Q: A tyrosine sits beside an arginine on one helix of the SprT domain protein from Gammaproteobacteria. How does an 83-residue minibinder meet that site?

The target is: MSDPLCARLRQATEGCLRQARPLLAERGRRMPTVPVRCDLRGRAAGQVRRCPDGHIEIRYNLDIARLQPEDFLAQTVPHEVAHVLVGWLYDRRVRPHGPEWQAMMRYLGAEPERCHDFALAETDSPRRQRRWAYHCACREHLLSTTRHNRIRRGQRQYQCRGCGEILRPR

The starting binder is: DRKKDLKIALESMKGLSREELKELKKILEELRDIFKRVIEKKEKEQKENGLENDPEVRNEIAKLKYFHALLKEMIAEVEKMLA

Structure prediction before any mutation:
Amino acid sequence: MSDPLCARLRQATEGCLRQARPLLAERGRRMPTVPVRCDLRGRAAGQVRRCPDGHIEIRYNLDIARLQPEDFLAQTVPHEVAHVLVGWLYDRRVRPHGPEWQAMMRYLGAEPERCHDFALAETDSPRRQRRWAYHCACREHLLSTTRHNRIRRGQRQYQCRGCGEILRPR
Amino acid sequence: DRKKDLKIALESMKGLSREELKELKKILEELRDIFKRVIEKKEKEQKENGLENDPEVRNEIAKLKYFHALLKEMIAEVEKMLA
Repeated sequence: MSDPLCARLRQATEGCLRQARPLLAERGRRMPTVPVRCDLRGRAAGQVRRCPDGHIEIRYNLDIARLQPEDFLAQTVPHEVAHVLVGWLYDRRVRPHGPEWQAMMRYLGAEPERCHDFALAETDSPRRQRRWAYHCACREHLLSTTRHNRIRRGQRQYQCRGCGEILRPR
Repeated sequence: DRKKDLKIALESMKGLSREELKELKKILEELRDIFKRVIEKKEKEQKENGLENDPEVRNEIAKLKYFHALLKEMIAEVEKMLA
């Protein structure tokens, strides 16, 4: 039996996506299927992930959601959907939590505050090995020194399997 | 409250370089234009379907117009910062 709060999170997510459908249609883009998973752990309240087959999924942290469920539904859900929408509306890197994301948050009915208690996924992994931070519209990637050097020498480009965007240095 | 929304947006613009502000302006202009076109399509559909007095359709269009106006104000503030 699924968790009732997870079911509420799915419903709220679908509602936000439906509200945005005309905006995406104006750009000639179909609304992606956005599965919701409630298996996120740690300190992050939610996370947007672009999967290798091109669909986007959103993951929520139920442990955090249970602390303040109504606030989580009202704030975290639009927060994650706004990232999906900003990423889907533009073909380029957009600042996280910038004014365009804030406008989208307000359009979806949420207050666009910095949400350290409900923040996007934060990596705690120490850099114990030489790793190089690269990013795309949906997440950060840690590349090996070998791949990093191939990019810097102009020998290769790497794409995020989730969103298809060419990885750029931090 | 649009004044509050604008104030929050202005705070997020603090410390941006001139190049970052130019890029932000382009992003906001693209979004403003999307909202404008959606409003135009919704108003046309409203008229064609005789829904000028339907409160749900009126509220949807009003909300779109609110955010279109907010985006225009954000663009104007970025333009001031670039001047």

A: The structures and binding effects here all come from computation, not measurement. That tyrosine is target Y107, and binder helix 3 lies against it and its neighbor R106. Helix 1 covers target P99 and Q102. Helix 2 runs from target Y90, R92 and E100 across to P22, L23 and E26. Each variant is compared with the parent, meaning the best design so far.

Q: What happens with S12F in binder helix 1 and F35Y in helix 2?

A: Predicted binding is greatly reduced. In the parent, S12 rests against target P99, and F35 against target L23 and Y107. Both changes add bulk, so crowding is plausible, but the variant cannot be placed reliably and neither change can be singled out.

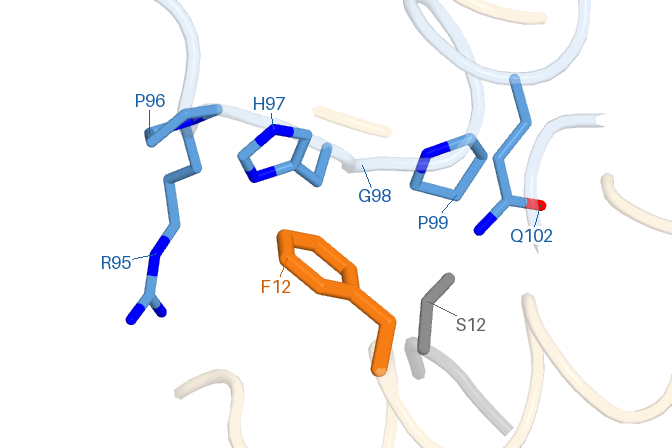
S12F near target R95, P99 and Q102, with the old side chain gray, the new one orange and target residues blue. The close-ups each come from a single predicted structure, whose polar contacts are dashed; the discussion ignores those that don't recur across predictions.

Q: And K4N in helix 1 with K41H in helix 2?

A: The pair underperforms in silico. Binder K4 only grazes target E111, while K41 forms a salt bridge with target E26. A shorter, mostly neutral histidine would replace that charge poorly, though the modelled pose is too uncertain to show the cause.

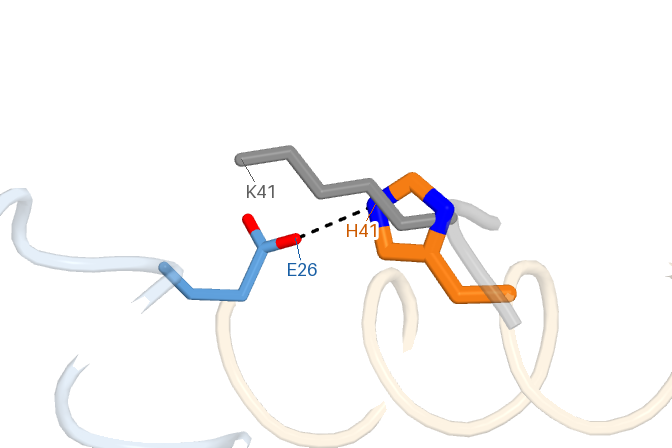
K41H beside target E26.

Q: What about R37Y in helix 2 with K63V in helix 3?

A: That is a large predicted loss. Binder R37 pairs with target E26, and K63 lies against target Y107 and hydrogen-bonds to its backbone. Tyrosine lacks the charge and valine the side-chain donor. Either could matter, but no dependable pose emerges.

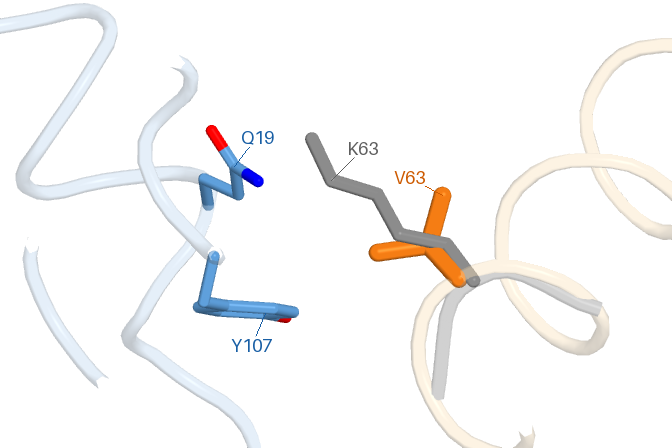
K63V near target Q19 and Y107, with the variant laid onto the parent's pose.

Q: How does F67V, in helix 3, fare alone?

A: It outperforms the parent in silico by a wide margin and becomes the new parent. Valine keeps phenylalanine's contacts with target R106 and Y107 and adds A103. Binder E60 gains a hydrogen bond to target Y107 as K63 loses its own, Y66 meets target R106, and E30 switches its salt bridge from target R92 to R27. The smaller side chain may let the helices settle together.

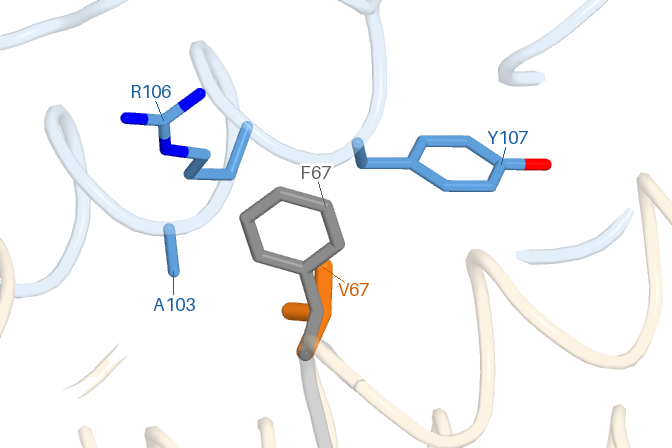
F67V among target A103, R106 and Y107, with the old binder laid onto the new pose.

Q: What do I8E in helix 1 and K63A in helix 3 do?

A: They are predicted to destabilize the complex. Binder I8 packs against target Q102 and E113, whereas glutamate makes just a backbone hydrogen bond to Q102. Binder A63 touches target Y107, but E60's bond to that ring disappears. Lost nonpolar packing at position 8 may contribute.

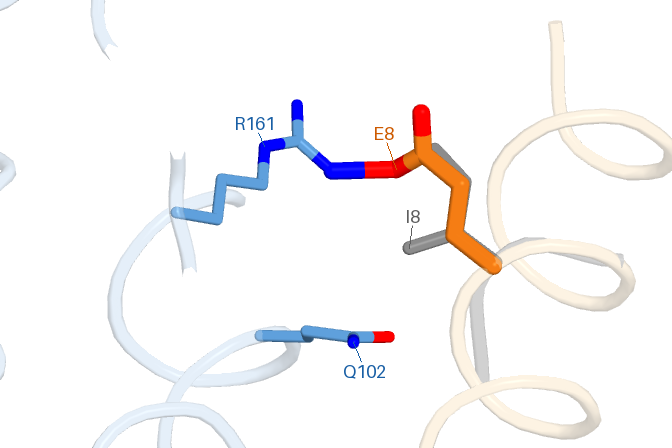
I8E near target Q102 and R161, with the old binder laid onto the new pose.

Q: And I27V with E30W, both in helix 2?

A: Together they are computed to be strongly unfavorable. Binder V27 still touches target Y90 and E100 but lacks the backbone hydrogen bond to Y90. Tryptophan trades the salt bridge with target R27 for packing on R27, L89 and Y90. Its bulk may displace the helix, although the two effects cannot be separated.

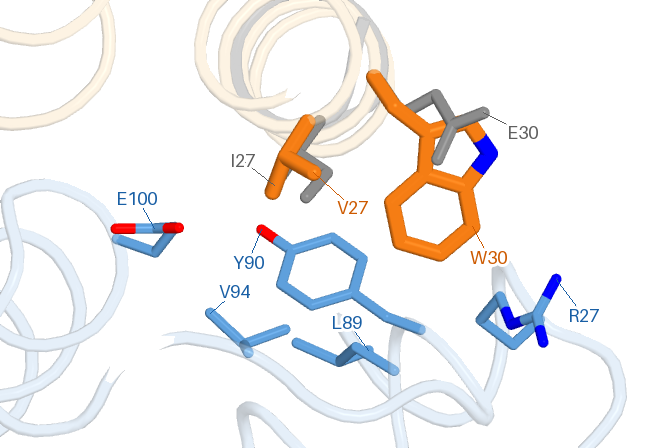
I27V and E30W with target R27, L89, Y90 and E100.

Q: What about I34W, a turn further along?

A: Predicted binding falls sharply. Tryptophan retains isoleucine's contacts with target L23, E26 and R27 and also reaches L89. Yet binder I27 loses its backbone bond to target Y90, and L28 leaves target E100. The large ring probably disturbs how the rest of helix 2 sits.

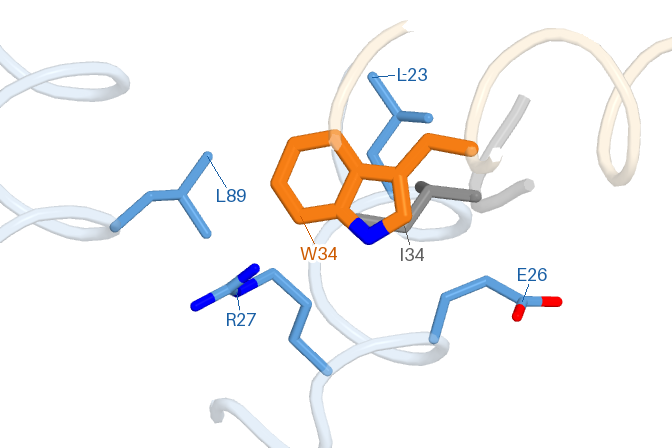
I34W against target L23, E26, R27 and L89.

Q: How do G15S, in the loop after helix 1, and E23Y, in helix 2, compare with the parent?

A: They underperform it in silico. Serine adds a hydrogen bond to target R95, where glycine has no stable partner. Tyrosine lies against target R92 and V94 and bonds to the R92 backbone, but glutamate's salt bridge to R92 is gone. That charge pair may be worth more than the new contacts.

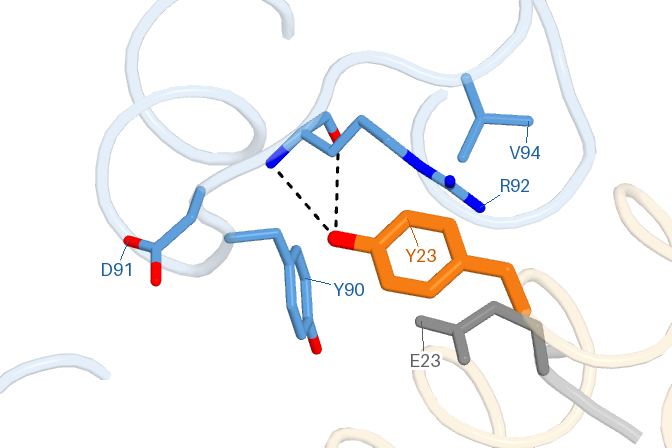
E23Y beside target Y90, R92 and V94.

Q: What does M74L do in helix 3?

A: It gives a predicted loss. Methionine reaches target P99 and Q102, while leucine merely brushes P99. Both are nonpolar, so the difference is likely the reach of methionine's longer, unbranched chain.

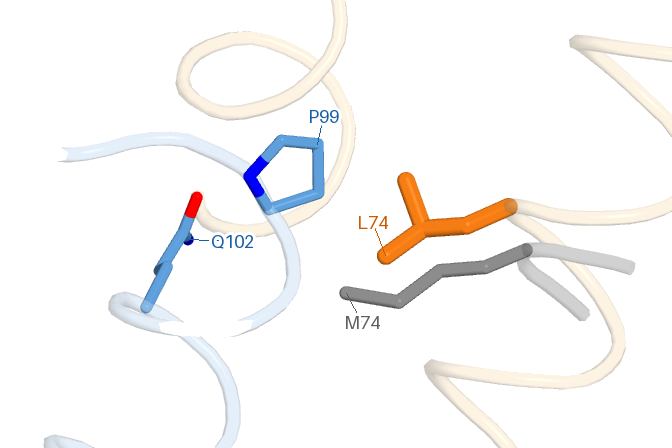
M74L facing target P99 and Q102.

Q: And E11M in helix 1?

A: It is computed to be unfavorable. Glutamate only skims target L120, and methionine finds no lasting partner. The contacts do not explain this result.

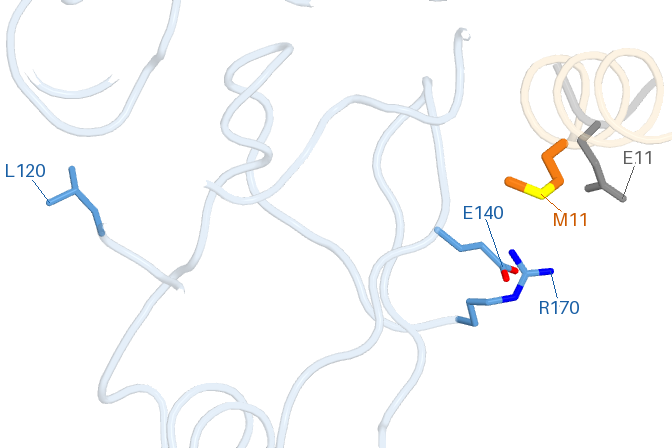
E11M with target L120, E140 and R170.

Q: What comes of K7A in helix 1 with I27S in helix 2?

A: Predicted binding is improved, and both changes pass into the parent. Serine keeps the backbone bond to target Y90 and the packing on Y90 and E100, and adds a hydrogen bond to E100. A hydroxyl plausibly suits that carboxylate better than isoleucine's hydrocarbon does. Binder S12 also bonds to target Q102 and E30 regains target R92, though binder L28 and L31 leave E100. K7A removes only a faint contact with target D124, but its share of the gain is unknown.

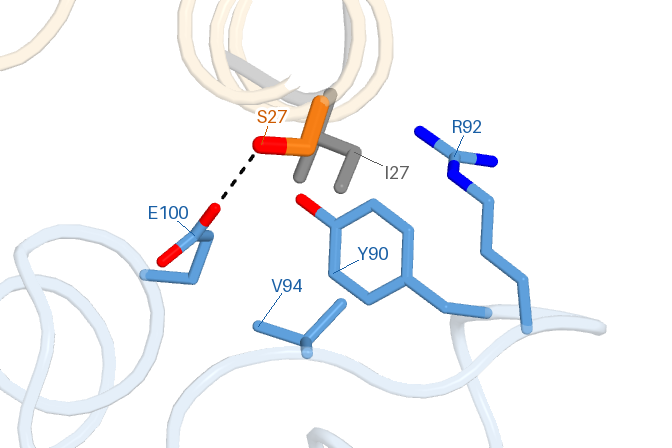
I27S among target Y90, R92, V94 and E100.

Q: How does D5N, early in helix 1, fare?

A: Predicted binding is essentially unchanged, so the parent stays. Aspartate forms a salt bridge with target R106 but sits near the negative target E111. Neutral asparagine still touches R106, and losing both attraction and repulsion may roughly cancel.

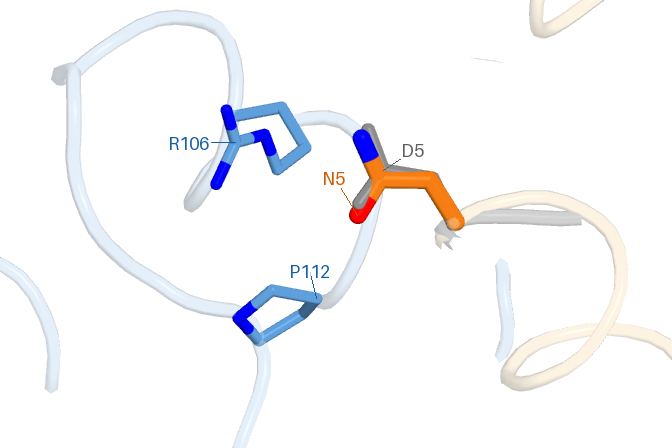
D5N near target R106 and P112.

Q: And D5T together with E30Q?

A: There is no clear predicted gain or loss. Threonine rests on target R106 and P112. Glutamine gives up the salt bridges to target R27 and R92, while binder Y66 gains a hydrogen bond to target R106. The bridges from position 30 seem dispensable here, unless the other shifts compensate.

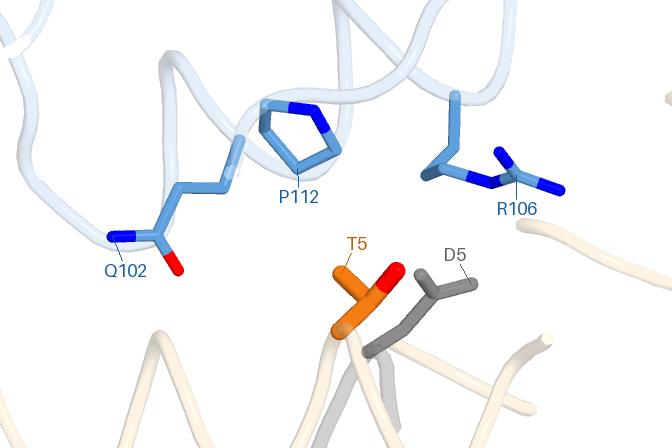
D5T with target Q102, R106 and P112.

Q: What about M13I, late in helix 1?

A: It performs about level with the parent in silico. Both side chains cover target P99, which suggests that either nonpolar shape suits this side of the proline ring.

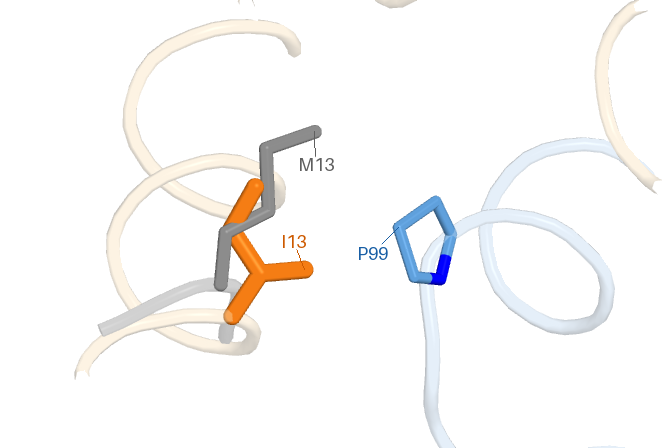
M13I at target P99, with the old binder laid onto the new pose.

Q: What does a ring at position 5 do, in D5Y?

A: The change is computed to be about neutral. Tyrosine spreads over target R106, E111 and P112 and hydrogen-bonds to E111, which also pairs with binder K4. Those additions may only offset the lost salt bridge and binder Y66's lost packing, both at target R106.

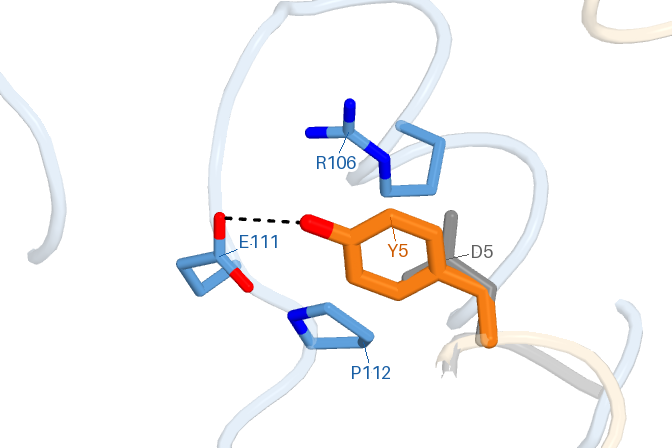
D5Y against target R106, E111 and P112.

Q: And V38A in helix 2?

A: Predicted binding stays about the same. Valine touches target P22, L23 and E26, whereas alanine reaches only P22, and binder K41 loses its salt bridge to E26. Binder D5 and K63 pick up packing on target R106 and Y107, respectively. This end of helix 2 appears to tolerate some lost contact.

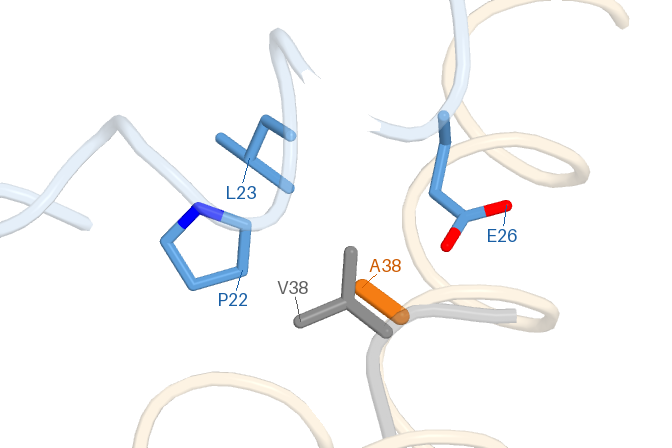
V38A near target P22, L23 and E26.

Q: How about M13R in helix 1 with L31M in helix 2?

A: The pair is predicted to destabilize the complex. Binder M31 keeps leucine's contact with target M104 and adds Y90 and E100, but arginine hardly reaches target P99. Binder S12 also loses its bond to target Q102, and F35 its contact with target M104. Losing nonpolar cover on the proline is a plausible cause, though L31M may contribute.

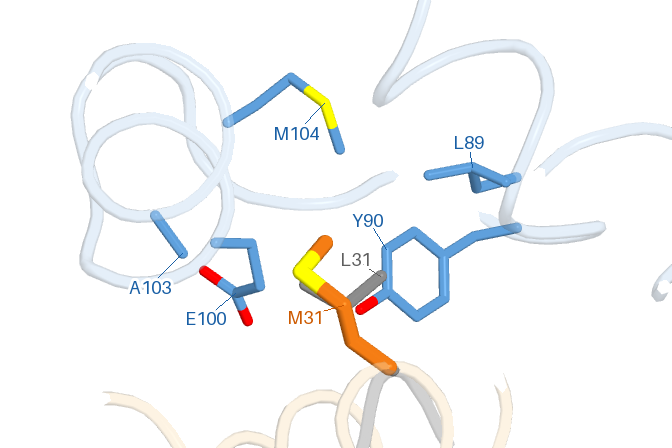
L31M among target Y90, E100 and M104.

Q: Which design is best overall?

A: The one carrying K7A, I27S and F67V. It far outperforms the start in silico, and its interface is predicted with confidence.

Its sequence is: DRKKDLAIALESMKGLSREELKELKKSLEELRDIFKRVIEKKEKEQKENGLENDPEVRNEIAKLKYVHALLKEMIAEVEKMLA

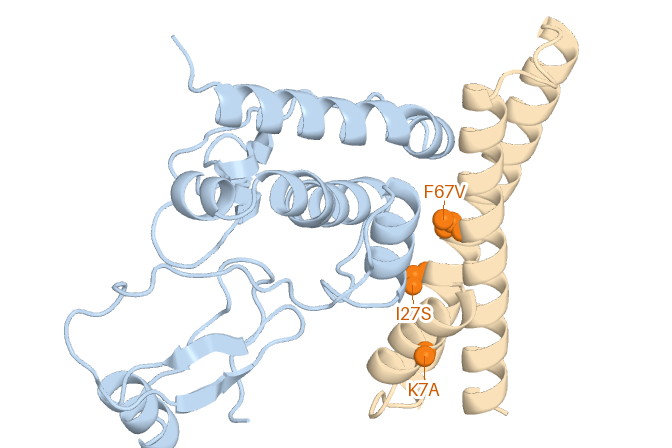
The final complex, with the target pale blue, the binder pale orange and the side chains from K7A, I27S and F67V as orange spheres.

Q: So what does this target want from a binder?

A: Most clearly, the predictions favor a compact nonpolar side chain at binder position 67, valine over phenylalanine, against target A103, R106 and Y107. Around target P99 they favor methionine's reach at binder position 74 and accept methionine or isoleucine at 13.

Along binder helix 2, the favored design has a small hydrogen-bonding serine at 27, facing target Y90 and E100, though that gain is seen only alongside K7A. It keeps nonpolar I34 and F35 over target L23, and matches charges through E23 to target R92 and R37 to target E26. Support for E23, F35 and R37 comes only from paired changes. Binder position 5 accepts varied side chains, and 38 tolerates alanine.

The predictions disfavor tryptophan at binder position 34, leucine at 74 and, for unclear reasons, methionine at 11. Paired changes also caution against large rings at 12 and 30, and against charges replacing the nonpolar residues at 8 and 13. They favor side chains that fit the available space and match the target's local polarity over ones that simply touch more of it.